# Side-chain replacements in a nanobody against a Corynebacterium NUDIX protein

The target is a NUDIX domain-containing protein from Corynebacterium. Its site combines strands bearing aromatic and aliphatic side chains with surrounding loops and short stretches of helix, which add polar and charged groups.

Target sequence: MSAEAMRQRVSVDTHRQLYAVQADAAALERAAAAGARLCGPSDPEFWEGSIAGEGELLRALALVKSKASTHFHPADGSALDYAADSARARGSSGWVFPRIDPAVIGVVELQNQHRILVGRNAQRSQYFSLIAGYVEPGESIEAAFVREVLEETGRRLDEVRYVSSQPWPLSGSLMLGMYGTTADVEAHCATDNELRETRWVSASDIREQRFPQPRVGSIAHSMMHAWAAGRLFEALRASTTRTQP

Starting nanobody: EVQLLESGGGEVQPGGSLRLSCAASGFTRRFLYMSWYRQAPGKQREWVSTISLLLSPNYAESVKGRFTISRDNAKNTLYLQMSSLRAEDTAVYYCAAIGPLSQGVKIKQEDDYDYWGQGTLVTVKP

Folding the sequences together gives this model.
């Protein structure tokens, strides 16, 4: 399949035509020989630099991923026919559109203690992050956050609110940032053992980097630091703090 | 529980070839990144190669042109084809992976990896 056949328009400006393609190794070698600087999601500078502007890069990754991974109609197994520069495709039973998988990730605050819950993966991961998991069929984002926190940490949430979102197109996910509170200092019940360790951390622990933290620019890092600065709901907290727990 | 299991290690003569495999189990979604690391006796563990979910590979300079990383997303399996092997390639080779919701994406930083295998020994005879 040629690189041109996998083309997907990503521009939002009607006066320019920007396209994304998934290239094979031979195409990449030709581009490098022609003087192009190669950079991809496996390179650190891909995430640290702005190659095409954040929005267009994220859109390019999502659309190229969708076209590269979706070849057959799920209802009937028919081959999908992509228009020359469209992400949607047609099989015998109708249209197929790009998938976006919602996942929650959030701050769990211990009531009256000004500490939040962070977790470290069961394997060898050294950094701590917020509690995260996919939204399951039929589930609201609030219900998913309650369930994931209970399953992974054994804590029961008393209140849950939406904070913000971040697309994560390399995995096909939309990260939905959540906030909740708990009275449970320790696990109320057995966990699913996804986390090796959980820890309550203070605002100063976060600001002073007293534990390994997620990548700068991630929603987990942003939410941790916004909470530590008293700005998790900055515009909303300033206007709604008397009505929020 | 997620497990990564390496295989394919062994003894080989200089200039020879080996193919390493890493089978993932207990994980129904696909990893964002899968990597090979290695640790030679008395040395720090070092990054060898990474391949993204979109099959975009990256290699350490010391192995570029000799090693080829690949993955089979349907089988959740990682491969490393090693050719033109040298004595300095002798090491325990580790499979590592970053999950799809991971907030760590620095592929050369051990601390960003969510899952690790136990390793497979590759010995290149002098």
């Amino acid at each position: 399949m040629s690189a041109e056949a996998m083309r997907q328009r990503v521009s939002v400006d009607t006066h320019r035509q920007l396209y994304a393609v998934q290239a094979d190794a031979a195409a990449l070698e030709r581009a490098a020989a022609a003087g192009a600087r190669l950079c991809g999601p496996s390179d650190p500078e891909f995430w640290e630099g702005s190659i095409a502007g954040e929005g267009e890069l994220l859109r390019a990754l999502a659309l190229v991923k969708s076209k590269a991974s979706t070849h057959f109609h799920p209802a009937d197994g028919s081959a999908l026919d992509y228009a020359a520069d469209s992400a949607r495709a047609r099989g015998s039973s109708g249209w197929v559109f790009p998938r976006i998988d919602p996942a929650v990730i959030g701050v769990v605050e211990l009531q009256n203690q000004h500490r939040i819950l962070v977790g470290r993966n069961a394997q060898r991961s050294q950094y701590f992050s917020l509690i995260a998991g996919y939204v399951e069929p039929g589930e609201s984002i609030e219900a998913a956050f309650v369930r994931e926190v209970l399953e992974e940490t054994g804590r029961r949430l008393d209140e849950v609110r939406y904070v913000s979102s971040q697309p994560w197109p390399l995995s096909g996910s939309l990260m939905l940032g959540m906030y909740g509170t708990t009275a449970d200092v320790e696990a109320h019940c057995a966990t699913d053992n996804e986390l090796r360790e959980t820890r309550w951390v203070s605002a100063s622990d976060i600001r002073e980097q007293r534990f390994p933290q997620p990548r700068v620019g991630s929603i987990a890092h942003s939410m941790m630091h916004a909470w530590a600065a008293g700005r998790l709901f900055e515009a909303l907290r300033a206007s709604t703090t008397r009505t929020q727990p | 529980e997620v497990q990564l299991l390496e295989s394919g290690g062994g003894e080989v003569q200089p200039g020879g070839s080996l193919r390493l495999s890493c089978a993932a189990s207990g994980f129904t979604r696909r990893f964002l990144y899968m990597s090979w690391y290695r640790q030679a006796p008395g040395k720090q563990r070092e990054w060898v190669s990474t391949i993204s979910l979109l099959l975009s590979p990256n290699y350490a300079e010391s192995v570029k042109g000799r090693f080829t990383i690949s993955r089979d997303n349907a089988k959740n399996t990682l491969y490393l084809q090693m050719s033109s092997l040298r004595a300095e390639d002798t090491a325990v080779y580790y499979c590592a992976a970053i999950g799809p919701l991971s907030q760590g994406v620095k592929i050369k930083q051990e601390d960003d990896y969510d899952y690790w295998g136990q390793g497979t020994l590759v010995t290149v005879k002098p």

Numbering runs sequentially along each chain and follows no antibody scheme. Every structure here is computed, and every verdict on binding comes from a predicted score for the interface, with nothing measured.

In the starting model, the binder's CDR3 lies across target strand residues including I105, Y134, W168 and M175, and reaches the loops carrying Y127 and R215. CDR1 sits by target D101 and L170, and CDR2 by target K65 and S42. Each mutant is compared with the reference, the best design up to that point, which at first is the starting nanobody.

1. What happens with Q103R, in CDR3? The replacement is predicted to diminish binding greatly. The glutamine nestles against target I105, P214, S218 and A220, and hydrogen-bonds to S218 and the backbone of I219. With arginine, the binder has no reliable placement. A longer, charged side chain probably cannot fit the same space and satisfy the same partners.

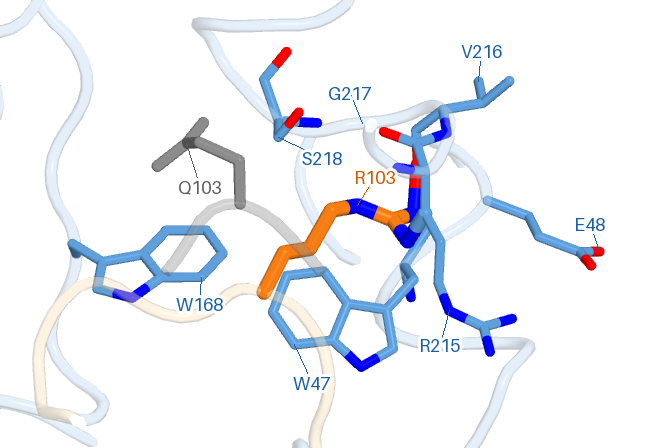
Q103R, with the old side chain in gray, the new one in orange, and target residues including W168, R215 and S218 in blue. In every panel, a dashed line is a polar contact in that particular model; the text goes by what most predictions agree on, which may be fewer bonds.

2. How does L54D, in CDR2, compare? This mutant is superior by the score and becomes the reference. Leucine rests against target K65 and L170, with its backbone hydrogen-bonded to Q22, and aspartate trades these contacts for a salt bridge to K65. A polar partner plausibly suits the lysine better than a hydrocarbon does. CDR3 also adjusts: binder V105 meets target P41, and binder K106 takes over from I107 against target S42.

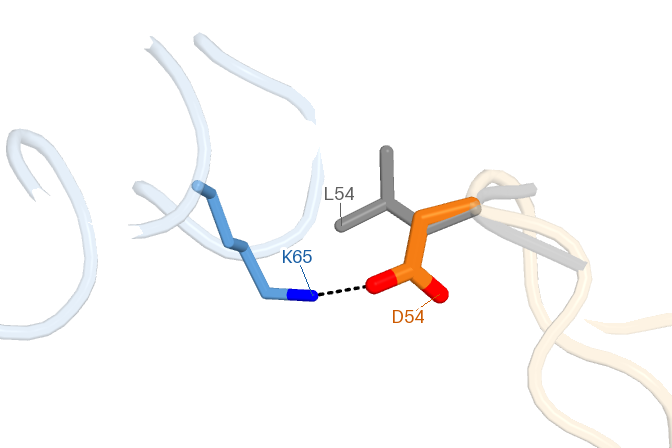
L54D beside target K65, with the earlier binder laid onto the new pose.

3. What would you expect of N58Y, also in CDR2? The score is essentially unchanged, and asparagine stays. In the current pose, neither side chain keeps a lasting contact with the target, so the ring seems to have nothing to work on. Binder P100 and V105 lose their contacts with target W168 at no evident net cost.

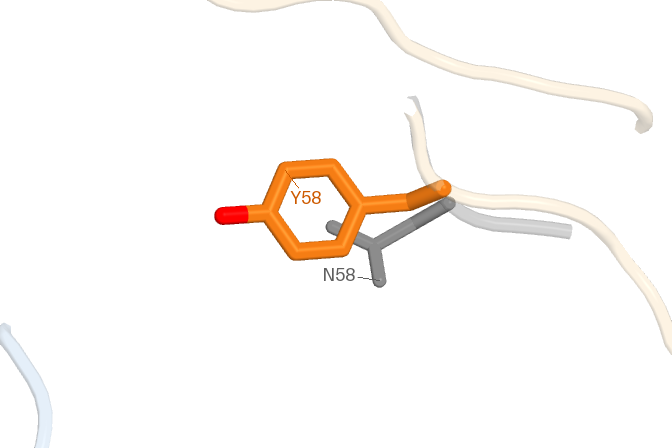
N58Y, with no target residue near enough to draw.

4. Does D111N, which removes a charge from CDR3, change anything? Predicted binding stays about level, so the reference stands. Both residues lie against target Q126, while a backbone hydrogen bond shifts from target S125 to Q126. Such contacts should not need a charge. Nearby, binder D112 gains a salt bridge to target R215, but binder K106 brings its own positive charge toward that arginine, and the effects may offset each other.

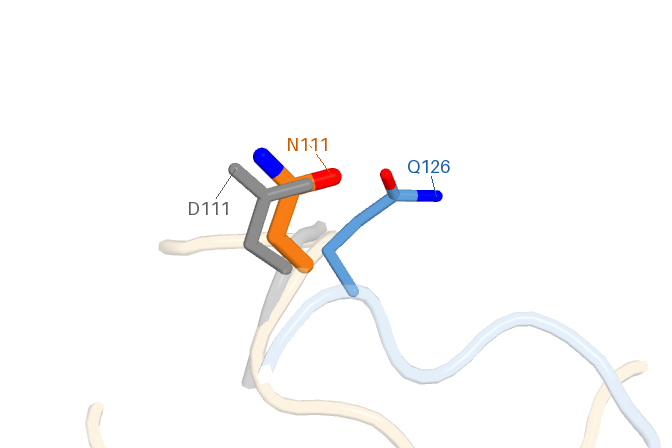
D111N next to target Q126.

5. And D112M, one position along? It is predicted to destabilize the complex, and is set aside. Aspartate only grazes target Y127, whereas methionine settles against the ring, and binder K106 loses touch with target S42. Added packing therefore need not mean a better design. One possible cost is the loss of a negative charge within reach of target R215.

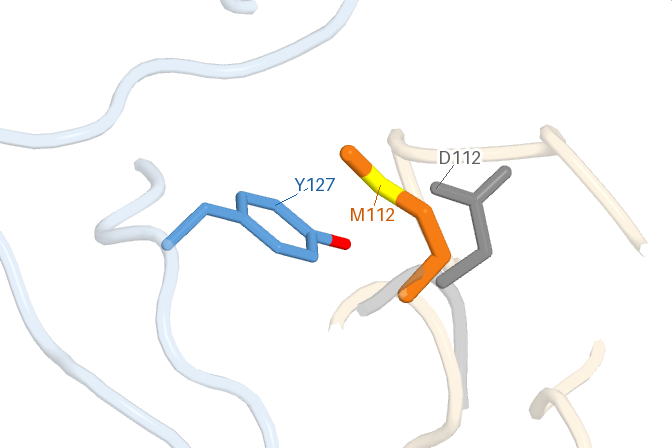
D112M next to target Y127.

6. What does S102V do in CDR3? The mutant is far inferior by the score. Serine hydrogen-bonds to target Y127, and with valine the model finds no convincing arrangement of the complex. Valine has no hydroxyl and adds a branch close to the backbone, so either lost hydrogen bonding or crowding could be responsible.

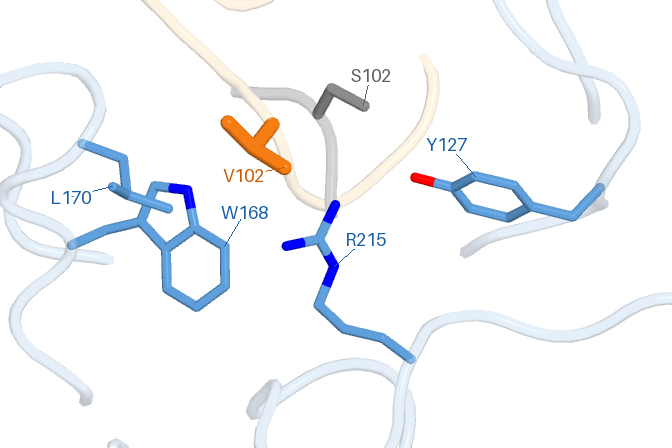
S102V among target Y127, W168, L170 and R215.

7. Turning to CDR1, how does R29I fare? It is predicted to destabilize the complex severely. Arginine forms a salt bridge with target D101 and lies against Y134, and the mutant cannot be placed with confidence. Isoleucine is short and uncharged, so it presumably cannot do the work of a side chain that both runs along a ring and reaches an acid.

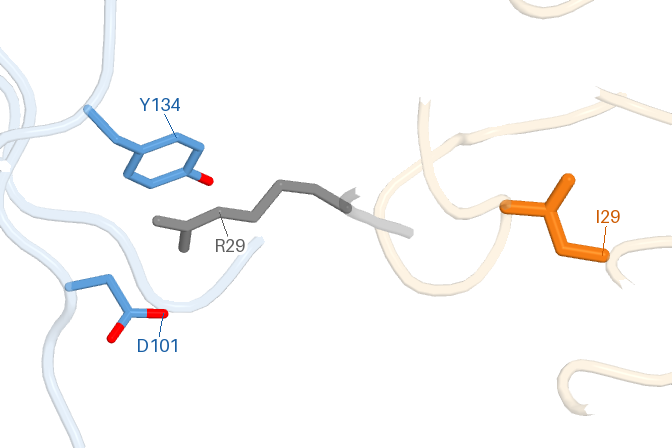
R29I near target D101 and Y134, with the mutant laid onto the earlier design's pose.

8. What follows from I107P, in CDR3? The replacement is predicted to diminish binding. Isoleucine just brushes target S42, and proline holds no consistent contact. Binder P100 and V105 let go of target W168, and binder K106 of target S42. Since N58Y and D111N shed the same W168 contacts harmlessly, those losses are a weak explanation. Proline's constrained backbone may instead reshape the loop.

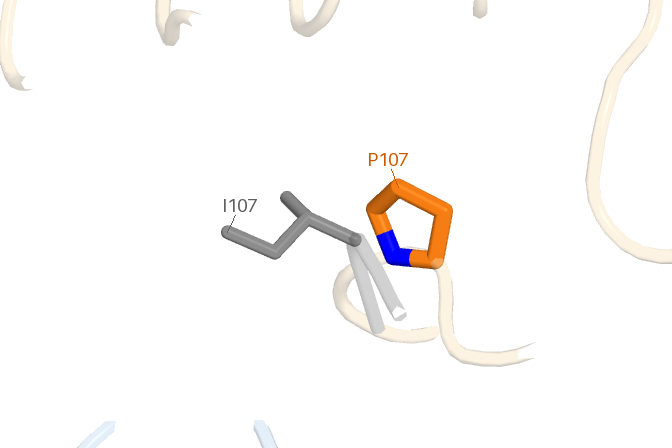
I107P, with no target residue within drawing distance.

9. What if a CDR3 proline is taken away, as in P100I? By the score, this mutant is greatly inferior. The proline sits against target Y134 while its backbone hydrogen-bonds to W168 and S171. Isoleucine leaves the binding geometry uncertain, which suggests that the ring holds this stretch in a shape that fits the target.

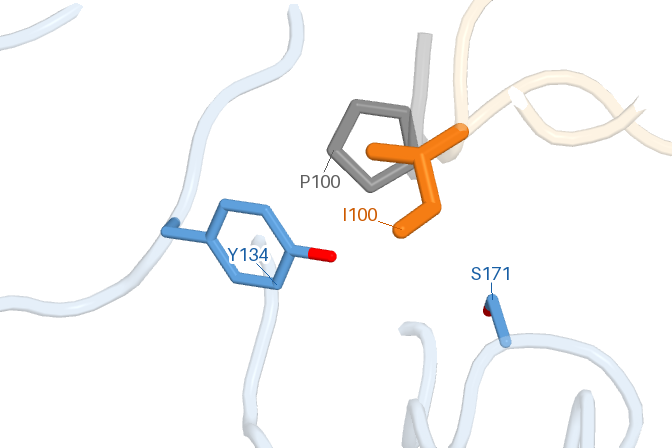
P100I beside target Y134 and S171.

10. How does the complex respond to G104F, in the middle of CDR3? A large destabilization is predicted. Glycine makes only glancing contact with target Y127, yet phenylalanine yields no trustworthy pose. A residue can matter while touching little: glycine probably allows a tight fit or a backbone turn that a bulky side chain prevents.

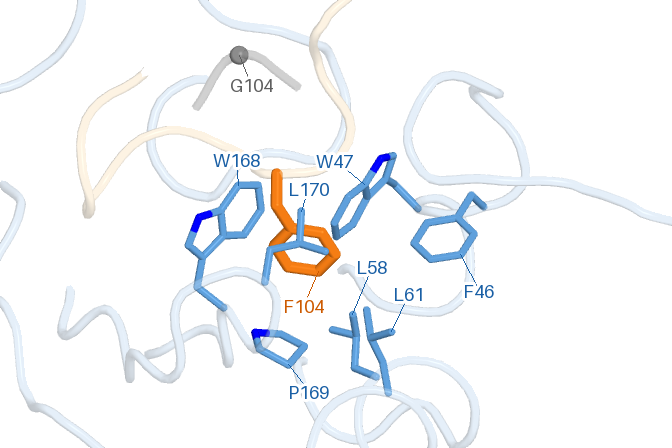
G104F laid onto the earlier design's pose, among target residues including F46, W47, W168 and L170.

11. What comes of reversing a CDR3 charge with K108D? It is predicted to boost binding, and joins L54D in the reference. Neither lysine nor aspartate engages the target steadily. Elsewhere, binder D112 forms a salt bridge with target R215, binder K106 leans on that arginine, and binder V105 leaves target W168. Similar shifts accompany D111N without benefit, so the contacts do not settle the cause. A less positive loop may simply sit more comfortably near the target's arginines.

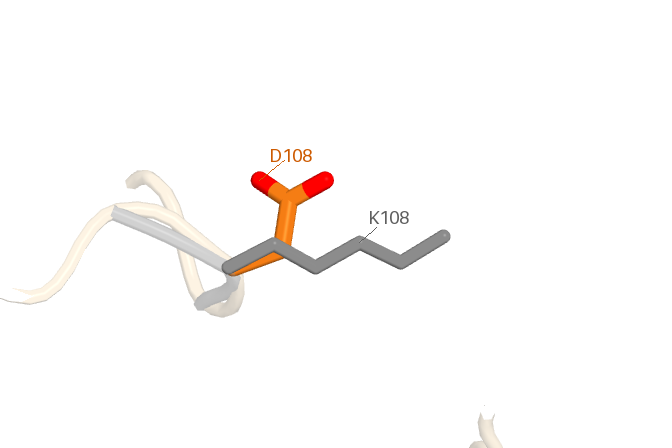
K108D, with no target residue close enough to appear.

12. Back in CDR2, what is the effect of D54N? The mutant and the reference are about equal by the score, and aspartate is kept. The salt bridge to target K65 gives way to a hydrogen bond and packing with the same lysine. Taken with L54D, this suggests that the position needs a polar partner for K65, with a full charge optional.

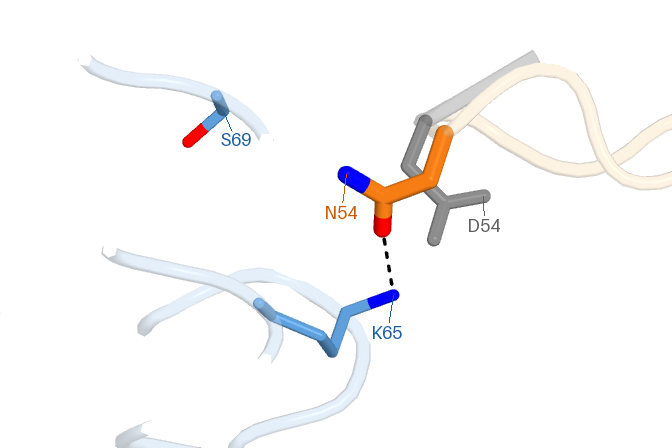
D54N near target K65 and S69.

13. Where does the neighboring replacement L53D rank? It is predicted to stabilize the complex, and is carried forward with L54D and K108D. Leucine only skims target L170 and S171, whereas aspartate joins binder D54 in pairing with target K65. The likely gain is the exchange of a poorly used hydrophobic side chain for a salt bridge.

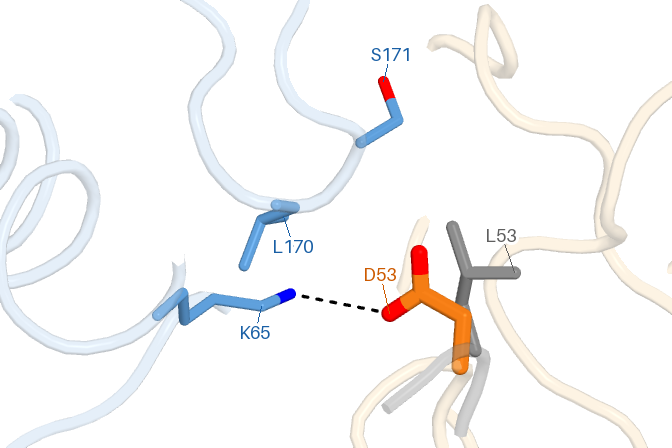
L53D with target K65, L170 and S171.

14. What about Q103M, which puts an uncharged side chain of similar length into CDR3? It is predicted to diminish binding sharply. Methionine keeps backbone hydrogen bonds to target Y127 and R215, and lies against Y127, W168 and S218. It lacks the glutamine's packing with target I105, P214 and A220, and its hydrogen bonds to the backbone of I219 and A220. Binder D54 also loses its salt bridge to target K65, and binder D112 its packing against target R215. Similar length apparently cannot make up for the missing amide.

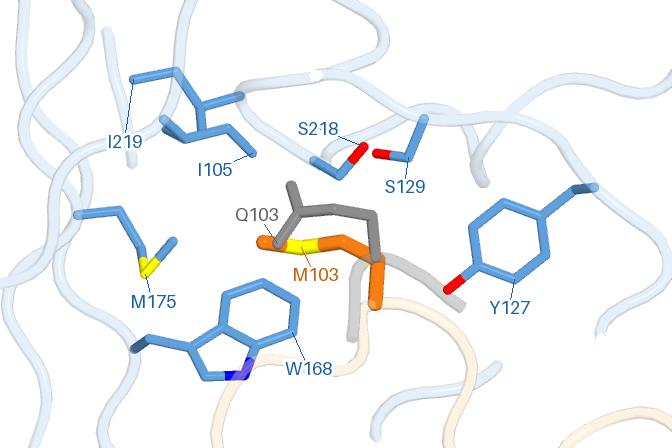
Q103M among target residues including I105, Y127, W168, S218 and I219.

15. How does a polar ring do at the same position, in Q103H? This mutant is much inferior by the score. Histidine rests against target W168, M175 and S218 but reproduces none of the glutamine's hydrogen bonds. Binder S102 gains a backbone bond to target W168, yet it and G104 both lose their bonds to target Y127, and binder D54 loses its salt bridge. The pocket seems to require glutamine's particular reach and geometry as well as its polarity.

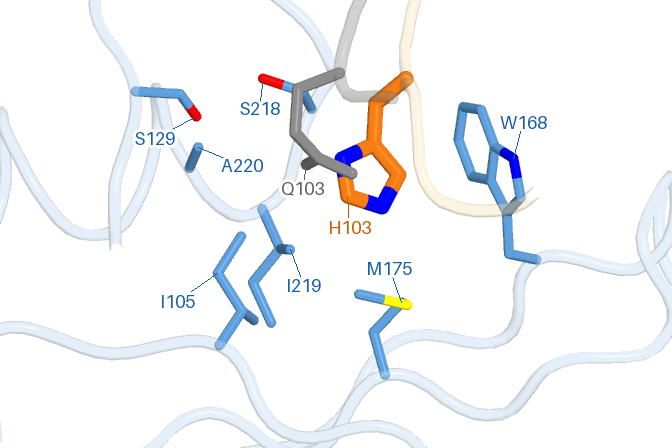
Q103H among target residues including W168, M175, S218, I219 and A220.

16. What does moving a side-chain branch do, with L32I in CDR1? Predicted binding is much the same, and leucine remains. Both isomers lie against target L170, and isoleucine also reaches S171. Binder Y33 gains packing with target P41, and binder V105 with target W47, without clear benefit. Either aliphatic shape appears to serve this patch.

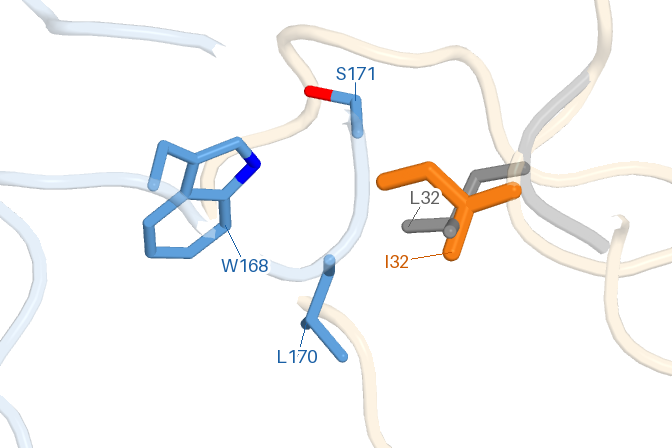
L32I beside target W168, L170 and S171.

The best design of the series carries L53D, L54D and K108D. It is far superior to the start by the score, although its predicted interface is only moderately confident.

Final nanobody: EVQLLESGGGEVQPGGSLRLSCAASGFTRRFLYMSWYRQAPGKQREWVSTISDDLSPNYAESVKGRFTISRDNAKNTLYLQMSSLRAEDTAVYYCAAIGPLSQGVKIDQEDDYDYWGQGTLVTVKP

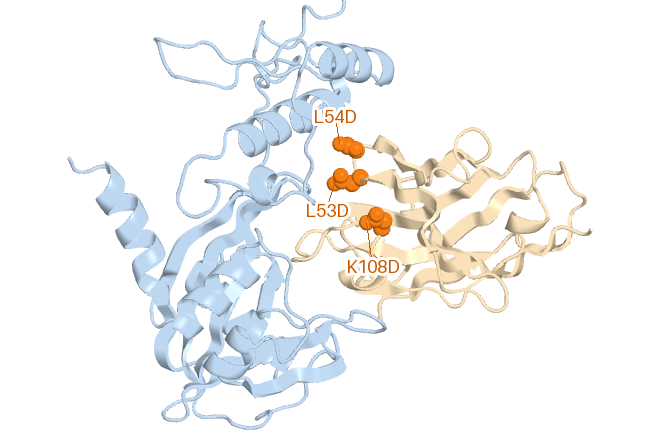
The whole final complex, with the target in pale blue, the binder in pale orange, and the side chains changed by L53D, L54D and K108D as orange spheres.

So what does this target want from a binder? The predictions favor a closely fitted CDR3 core: proline at 100 against target Y134, a small hydrogen-bonding serine at 102 by target Y127, glutamine at 103 reaching the target backbone at I219 and A220, and glycine at 104. Binder L101 covers target A103, G133, Y134 and M175, though no mutant tests it. In CDR1, they favor arginine at 29 to pair with target D101, and accept either leucine or isoleucine at 32.

Around that core, the predictions favor polar partners for target K65, with aspartate at binder position 53 and aspartate or asparagine at 54. They also prefer aspartate to lysine at 108 and to methionine at 112, while positions 58 and 111 tolerate the replacements tried. They argue against leucines beside target K65, proline at binder position 107 and, most strongly, disturbing binder R29 or the core of CDR3.